Client: The target is the bacteriophage CI repressor N-terminal domain-containing protein from Helicobacter cinaedi: MVKKYCEILGCNQKTLAEKMALNPQTFAKWNERGEIPQSSLITLELLVENHKLKQQIQTLKAFSSLLKEL

The starting nanobody is: DVQLVESGGGLVQPGGSLRLSCAYSGSISNIVFLDWYRQAPGKERELVAGILVLRSSGADSTNYADSVKGRFTISRDSAKNTVYLQMNSLKPEDTAVYYCNAERFIGNRIYDYWGQGTQVTVSS

Predicted complex (target, then binder):
Amino acid sequence: MVKKYCEILGCNQKTLAEKMALNPQTFAKWNERGEIPQSSLITLELLVENHKLKQQIQTLKAFSSLLKEL
Amino acid sequence: DVQLVESGGGLVQPGGSLRLSCAYSGSISNIVFLDWYRQAPGKERELVAGILVLRSSGADSTNYADSVKGRFTISRDSAKNTVYLQMNSLKPEDTAVYYCNAERFIGNRIYDYWGQGTQVTVSS
């Protein structure tokens, strides 16, 4: 589960824990218990949405720069 | 409970294509992940492709194992409750049983559901 989010976000688990203000050992406990706090799930979804928006912005900036050079 | 039924497996020559389908039914609310896994004989089950369902926006996020990027495409038809795996440029090493998986998040609990699997064989 956490590994899937890391792949989507392009980061390692240590970096993800920092973004979530969590101890990295918290992920091991979630995996062991088959649990995730609902607030943490919402945070992960927001991180993914933010990542997608940043990628879209970078694509639009690249397009804008290309159009100026025509 | 969630029920998953895979279909579309078979025998195909190298370079060929197959499309797998996974129909999901039952208590399908709060599904967050819809994934395809595969398991070759003597190997561990591995993630092939996945869909993260973003419940707030309804926009899906997709991810792929490096070994299948550019060859496989995962997609979903929510009206038909079906996940697809389009497999192009198939290689003998893609031979495996392919499994559909759903993860539901209810409260703090994570629930995993698996289909029965469908055999894909790539051989000349």
């Amino acid at each position: 589960m956490v590994k899937k989010y890391c792949e989507i976000l392009g980061c390692n688990q240590k970096t993800l824990a920092e973004k979530m203000a969590l101890n990295p050992q918290t992920f091991a406990k979630w995996n062991e218990r088959g649990e995730i706090p609902q607030s943490s799930l919402i945070t992960l979804e927001l991180l993914v949405e933010n990542h997608k928006l940043k990628q879209q912005i970078q694509t639009l900036k690249a397009f804008s720069s290309l159009l100026k050079e025509l | 409970d969630v029920q998953l039924v895979e279909s579309g497996g078979g025998l195909v020559q190298p370079g060929g294509s197959l499309r797998l389908s996974c129909a999901y039914s039952g208590s399908i609310s709060n599904i967050v992940f819809l994934d395809w896994y595969r398991q070759a004989p003597g190997k561990e089950r591995e993630l092939v492709a996945g869909i993260l369902v973003l419940r707030s926006s309804g926009a899906d996020s997709t991810n792929y194992a490096d070994s299948v990027k550019g060859r496989f495409t995962i997609s979903r038809d929510s009206a038909k409750n079906t996940v697809y795996l389009q497999m192009n440029s198939l290689k003998p090493e893609d031979t495996a049983v392919y499994y559909c998986n759903a993860e539901r998040f209810i409260g703090n609990r994570i629930y995993d559901y698996w289909g029965q699997g469908t055999q894909v064989t790539v051989s000349s």

Where do they meet?

Consultant: With each chain numbered sequentially, the site spans target helix residues including Lys4, Tyr5, Ile8, Leu41, Glu45, Val48 and Glu49, plus Met1 and the loop around Ile36. All structures and binding effects here are model predictions, with nothing measured. Each trial alters the template, the best nanobody so far.

Client: Would the Phe33His and Leu54Phe variant bind less well than the starting template?

Consultant: Yes, less well, by prediction. In CDR1, Phe33 rests against target Lys4 and Tyr5; in CDR2, Leu54 meets target Val48 and Glu49. The variant has no reliable pose, so neither replacement can be singled out.

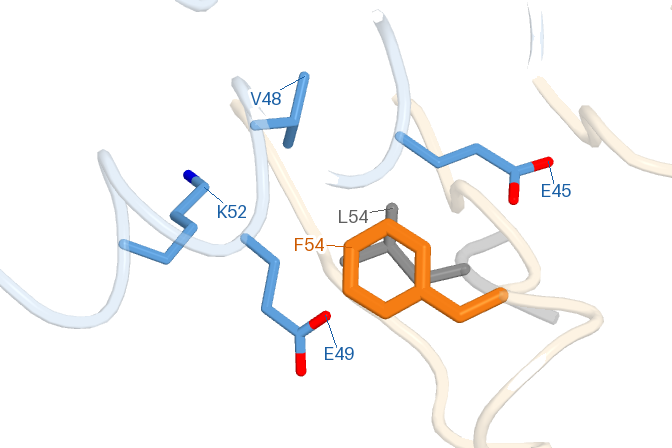
Leu54Phe near target Val48 and Glu49, with the old side chain gray, the new orange and target residues blue. Here and below, any dashes link polar atoms that lie close in one sampled model; a bond that most other predictions lack is treated as absent in the text.

Client: Do Ile28Thr and Val53His make the association less stable?

Consultant: No, predicted association becomes more stable, and both enter the template. Position 28 makes no steady contact either way, and His53 only grazes target Glu45. Binder Leu54 and Ser56 gain contacts with that glutamate, suggesting an indirect effect on CDR2.

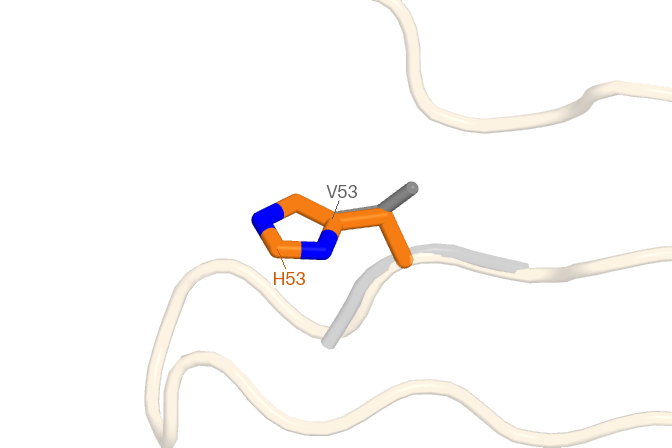
Val53His, with no target residue near enough to draw.

Client: Would Leu52Gly and Ile110Phe tighten or loosen the grip?

Consultant: Loosen it greatly, the model predicts, leaving no trustworthy pose. Leu52 covers target Tyr5, Ile8 and Val48, while Ile110 in CDR3 lies against target Met1 and Gly34 through Ile36. Glycine strips away hydrophobic surface and phenylalanine adds bulk; either could be responsible.

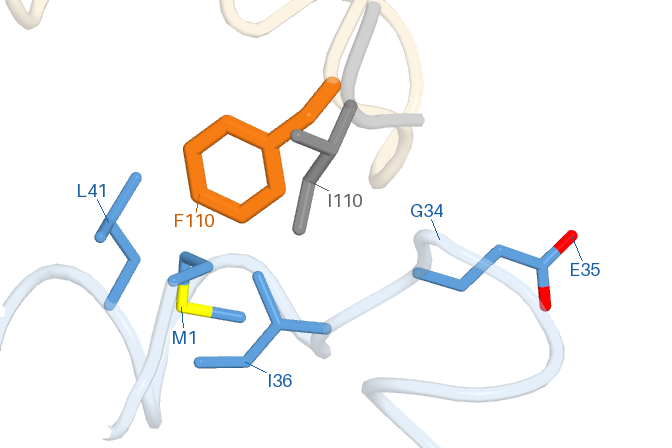
Ile110Phe beside target Met1, Gly34, Glu35 and Ile36.

Client: Say whether Phe33Gln with His53Arg raises binding.

Consultant: It doesn't; predicted binding falls sharply. No dependable pose emerges. Glutamine may poorly replace the ring against target Lys4 and Tyr5, though arginine's effect cannot be separated.

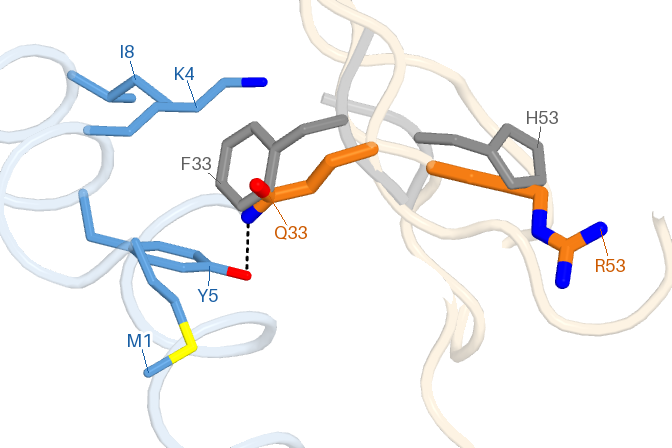
Phe33Gln and His53Arg, with target Lys4, Tyr5 and Ile8.

Client: Would the Phe33Ile and Asp35Met variant bind less well than the template?

Consultant: Yes, weaker binding is expected. Ile33 keeps target Tyr5 but loses Lys4, and Met35 touches that lysine without aspartate's salt bridge. Binder Asp112 supplies another bridge, apparently without making up the loss.

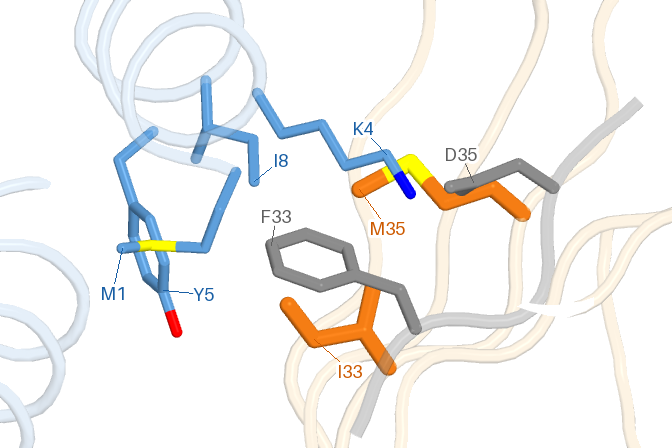
Phe33Ile and Asp35Met near target Lys4 and Tyr5.

Client: Do Phe33Asp and His53Asn destabilize the association?

Consultant: Yes, modelled association becomes far less stable, with no credible pose. Aspartate puts a charge where a ring lay against target Lys4 and Tyr5. Every variant lacking Phe33 fares worse, suggesting the ring matters, although each carries a second replacement.

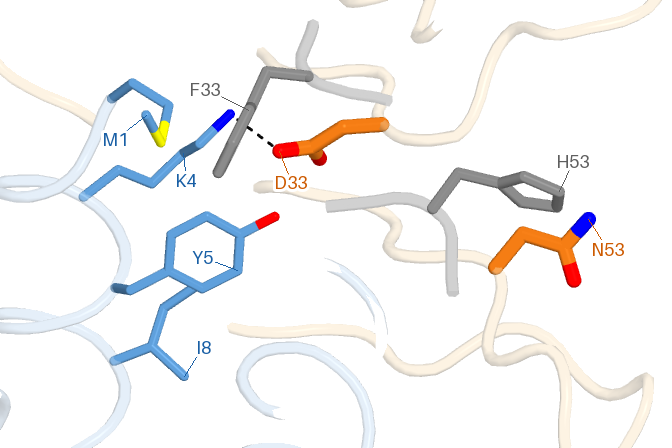
Phe33Asp and His53Asn, with target Lys4, Tyr5 and Ile8.

Client: Would Leu52Glu and Arg109Asn tighten or loosen the grip?

Consultant: Loosen it, in the prediction. Glu52 hydrogen-bonds to target Tyr5 but abandons Ile8 and Val48, and sits near the like-charged Glu45. Asn109 loses arginine's salt bridge to target Glu35 and its bond to the target's Arg33 backbone. Both plausibly hurt.

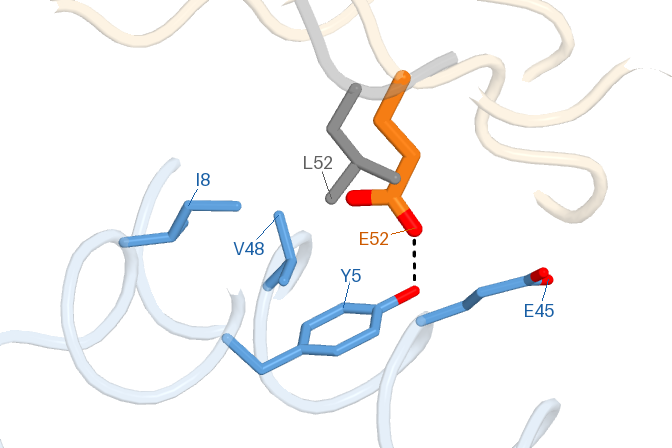
Leu52Glu among target Tyr5, Ile8, Glu45 and Val48.

Client: Say whether Arg55Leu with Ser56Arg raises binding.

Consultant: It does in the model, and both are kept. Leu55 trades a salt bridge with target Glu45 for a backbone hydrogen bond. Arg56 retains its own backbone bond to Glu45 and reaches target Ile42. That added packing may outweigh the lost bridges, which include binder Arg109's to target Glu35.

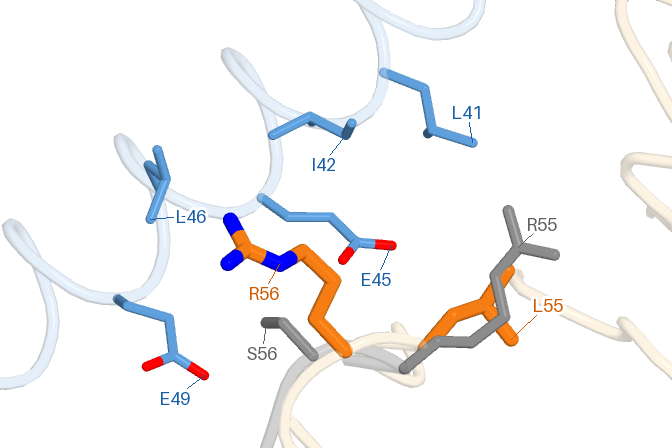
Arg55Leu and Ser56Arg near target Ile42 and Glu45.

Client: Would the Val32Ile and Phe105Tyr variant bind less well?

Consultant: No, it is predicted to bind better, and becomes the template. Tyr105 leaves target Met1 but still lies against Ile36 and Leu41, adding hydrogen bonds to the Ile36 and Gln38 backbone, which its hydroxyl suits. Ile32 only brushes target Met1 and Tyr5. Binder Arg109 also regains its salt bridge, so credit is uncertain.

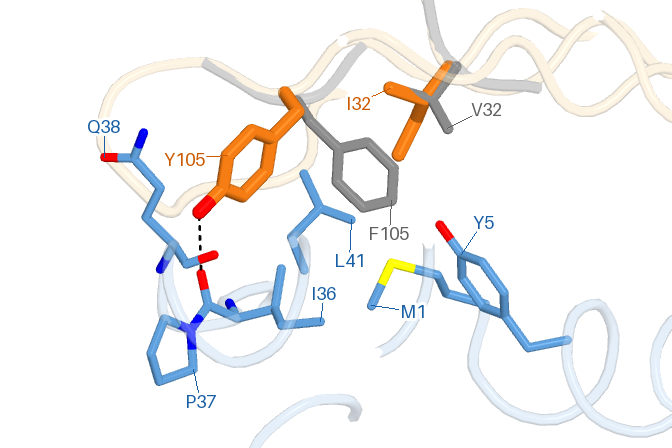
Val32Ile and Phe105Tyr, with target Met1, Tyr5, Ile36, Gln38 and Leu41.

Client: Do Tyr105Gly and Arg109Leu make the association less stable?

Consultant: Yes, much less stable, as computed. Gly105 has no lasting contact, forfeiting tyrosine's packing and hydrogen bonds. Leu109 still touches target Glu35 but cannot pair with its charge.

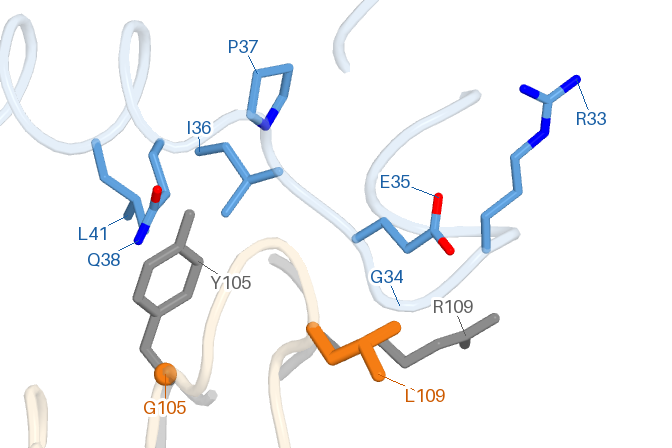
Tyr105Gly and Arg109Leu near target Glu35, Ile36, Gln38 and Leu41.

Client: Would Ile32Val and Leu55Tyr tighten or loosen the grip?

Consultant: The predicted grip loosens. Val32 loses the faint touch on target Met1, and Tyr55 merely skims target Glu45, without the backbone bond. Binder Tyr105 loses both backbone partners too, hinting at a wider shift.

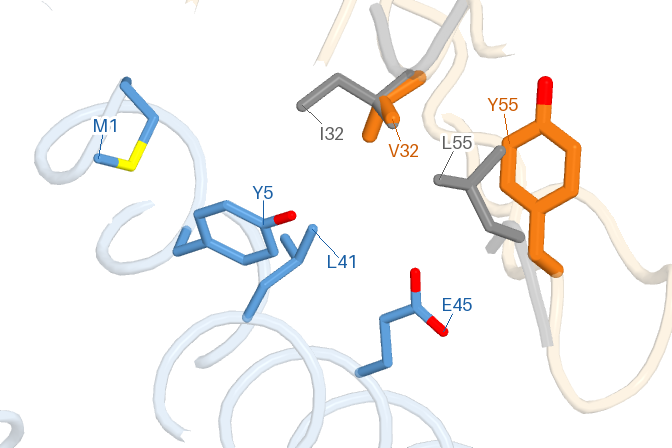
Ile32Val and Leu55Tyr, with target Met1, Tyr5, Leu41 and Glu45.

Client: Say whether Asp35Glu with Ile110Gly raises binding.

Consultant: It doesn't; expected binding drops steeply. Glu35 in the binder preserves the salt bridge to target Lys4. Gly110 keeps the backbone bond to target Gly34 but uncovers Met1 and Ile36, the likelier cause. Hydrogen bonds from binder Tyr37 and Tyr105 also disappear.

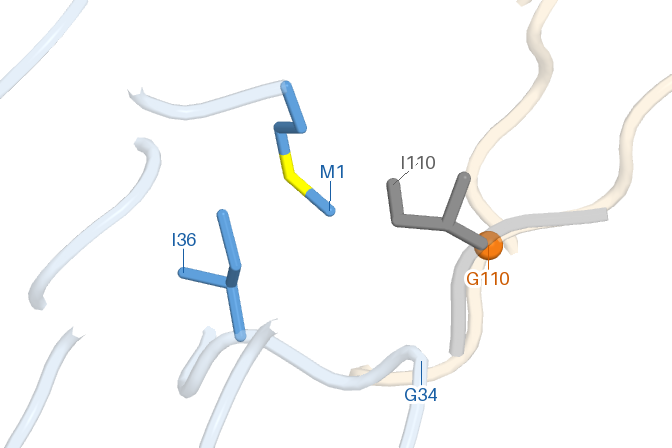
Ile110Gly beside target Met1, Gly34 and Ile36.

Client: Would the Leu55Gln and Asn108Ser variant bind less well?

Consultant: No, about as well by prediction, and the template stays. Gln55 keeps the backbone bond to target Glu45 and adds packing there. Ser108 loses the bond to target Gln38 but maintains backbone pairing with Ile36. These main-chain bonds may explain the tolerance.

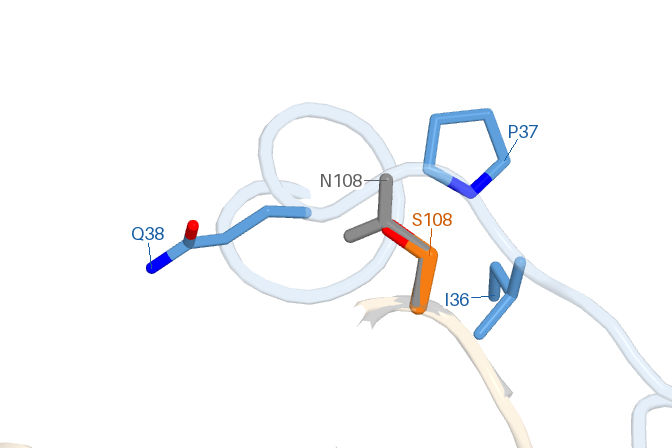
Asn108Ser beside target Ile36, Pro37 and Gln38.

Client: Do Tyr105Arg and Ile110Tyr destabilize the association?

Consultant: Yes, predicted stability falls a long way. Arg105 retains only target Leu41, losing Ile36 packing and both hydrogen bonds. Tyr110 preserves isoleucine's contacts, so suspicion falls mainly on position 105.

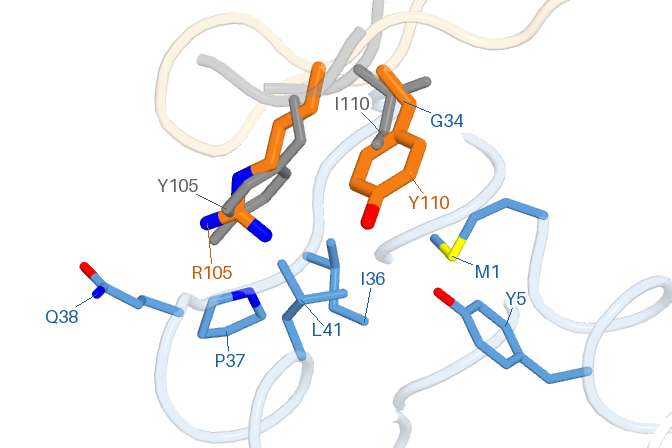
Tyr105Arg and Ile110Tyr, with target Met1, Ile36, Gln38 and Leu41.

Client: Would Ser57Thr and Glu103Leu tighten or loosen the grip?

Consultant: Tighten it, according to the model, and both join the template. Thr57 gives up a hydrogen bond to target Glu49, which binder Arg56 now salt-bridges. Leu103 swaps a salt bridge with target Lys4 for packing against Lys4 and Met1. With binder Asp35 already pairing that charge, covering the lysine's carbon chain may be worth more.

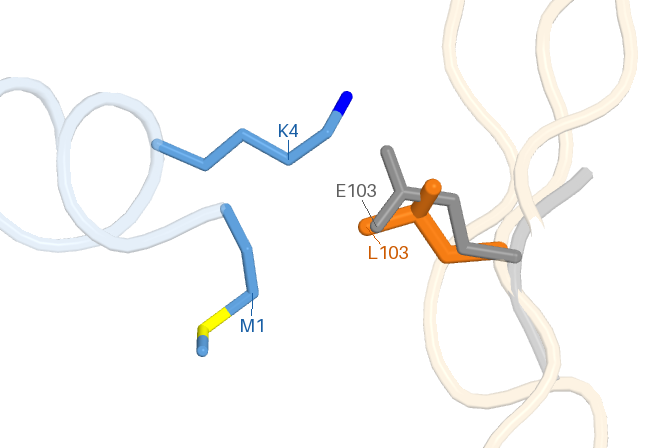
Glu103Leu beside target Met1 and Lys4.

Client: Say whether Leu52Phe with Leu54Ile raises binding.

Consultant: It doesn't; it lowers predicted binding. Phe52 adds target Ile8 and Glu45 to leucine's contacts, and Ile54 keeps target Glu45 and Glu49. However, binder Arg56 loses its backbone bond and its packing on target Ile42 and Leu46, despite gaining a bridge to Glu45. The larger ring may displace the loop.

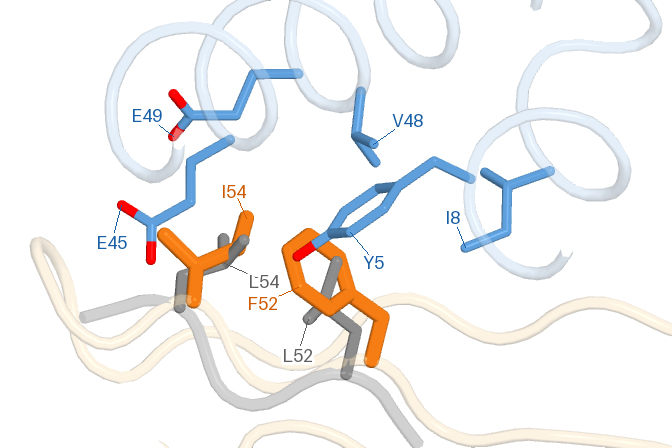
Leu52Phe and Leu54Ile, with target Tyr5, Ile8, Glu45, Val48 and Glu49.

Client: Which design is best overall?

Consultant: The one carrying Ile28Thr, Val32Ile, Val53His, Arg55Leu, Ser56Arg, Ser57Thr, Glu103Leu and Phe105Tyr. It is predicted to bind far better than the start, with a confidently modelled interface: DVQLVESGGGLVQPGGSLRLSCAYSGSTSNIIFLDWYRQAPGKERELVAGILHLLRTGADSTNYADSVKGRFTISRDSAKNTVYLQMNSLKPEDTAVYYCNALRYIGNRIYDYWGQGTQVTVSS

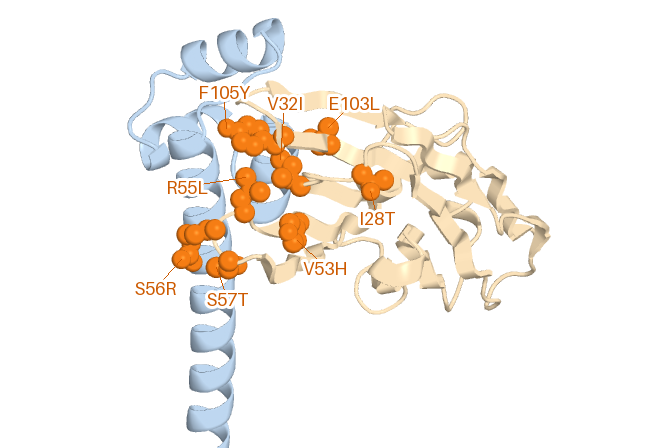
The final complex, target pale blue and binder pale orange, with side chains that differ from the start as orange spheres.

Client: What does this target want from a binder?

Consultant: The predictions favor hydrophobic cover edged with hydrogen bonds, though paired replacements leave individual credit uncertain. Around target Met1, Lys4, Tyr5 and Ile8, they favor aromatic Phe33, aliphatic Leu52 and Leu103, and acidic Asp35 to pair with the lysine. Along the target's Glu45 helix, they favor Leu54 packing, backbone bonds from binder positions 55 and 56, and the long, positive Arg56. Near target Ile36, they favor Tyr105 for its ring and hydroxyl, hydrophobic Ile110, and backbone pairing from positions 108 and 110.

Binder positions 55 and 108 appear to accept glutamine and serine, respectively. The predictions argue against polar residues at 33, acid or extra bulk at 52, arginine at 105, and glycine at 52, 105 or 110.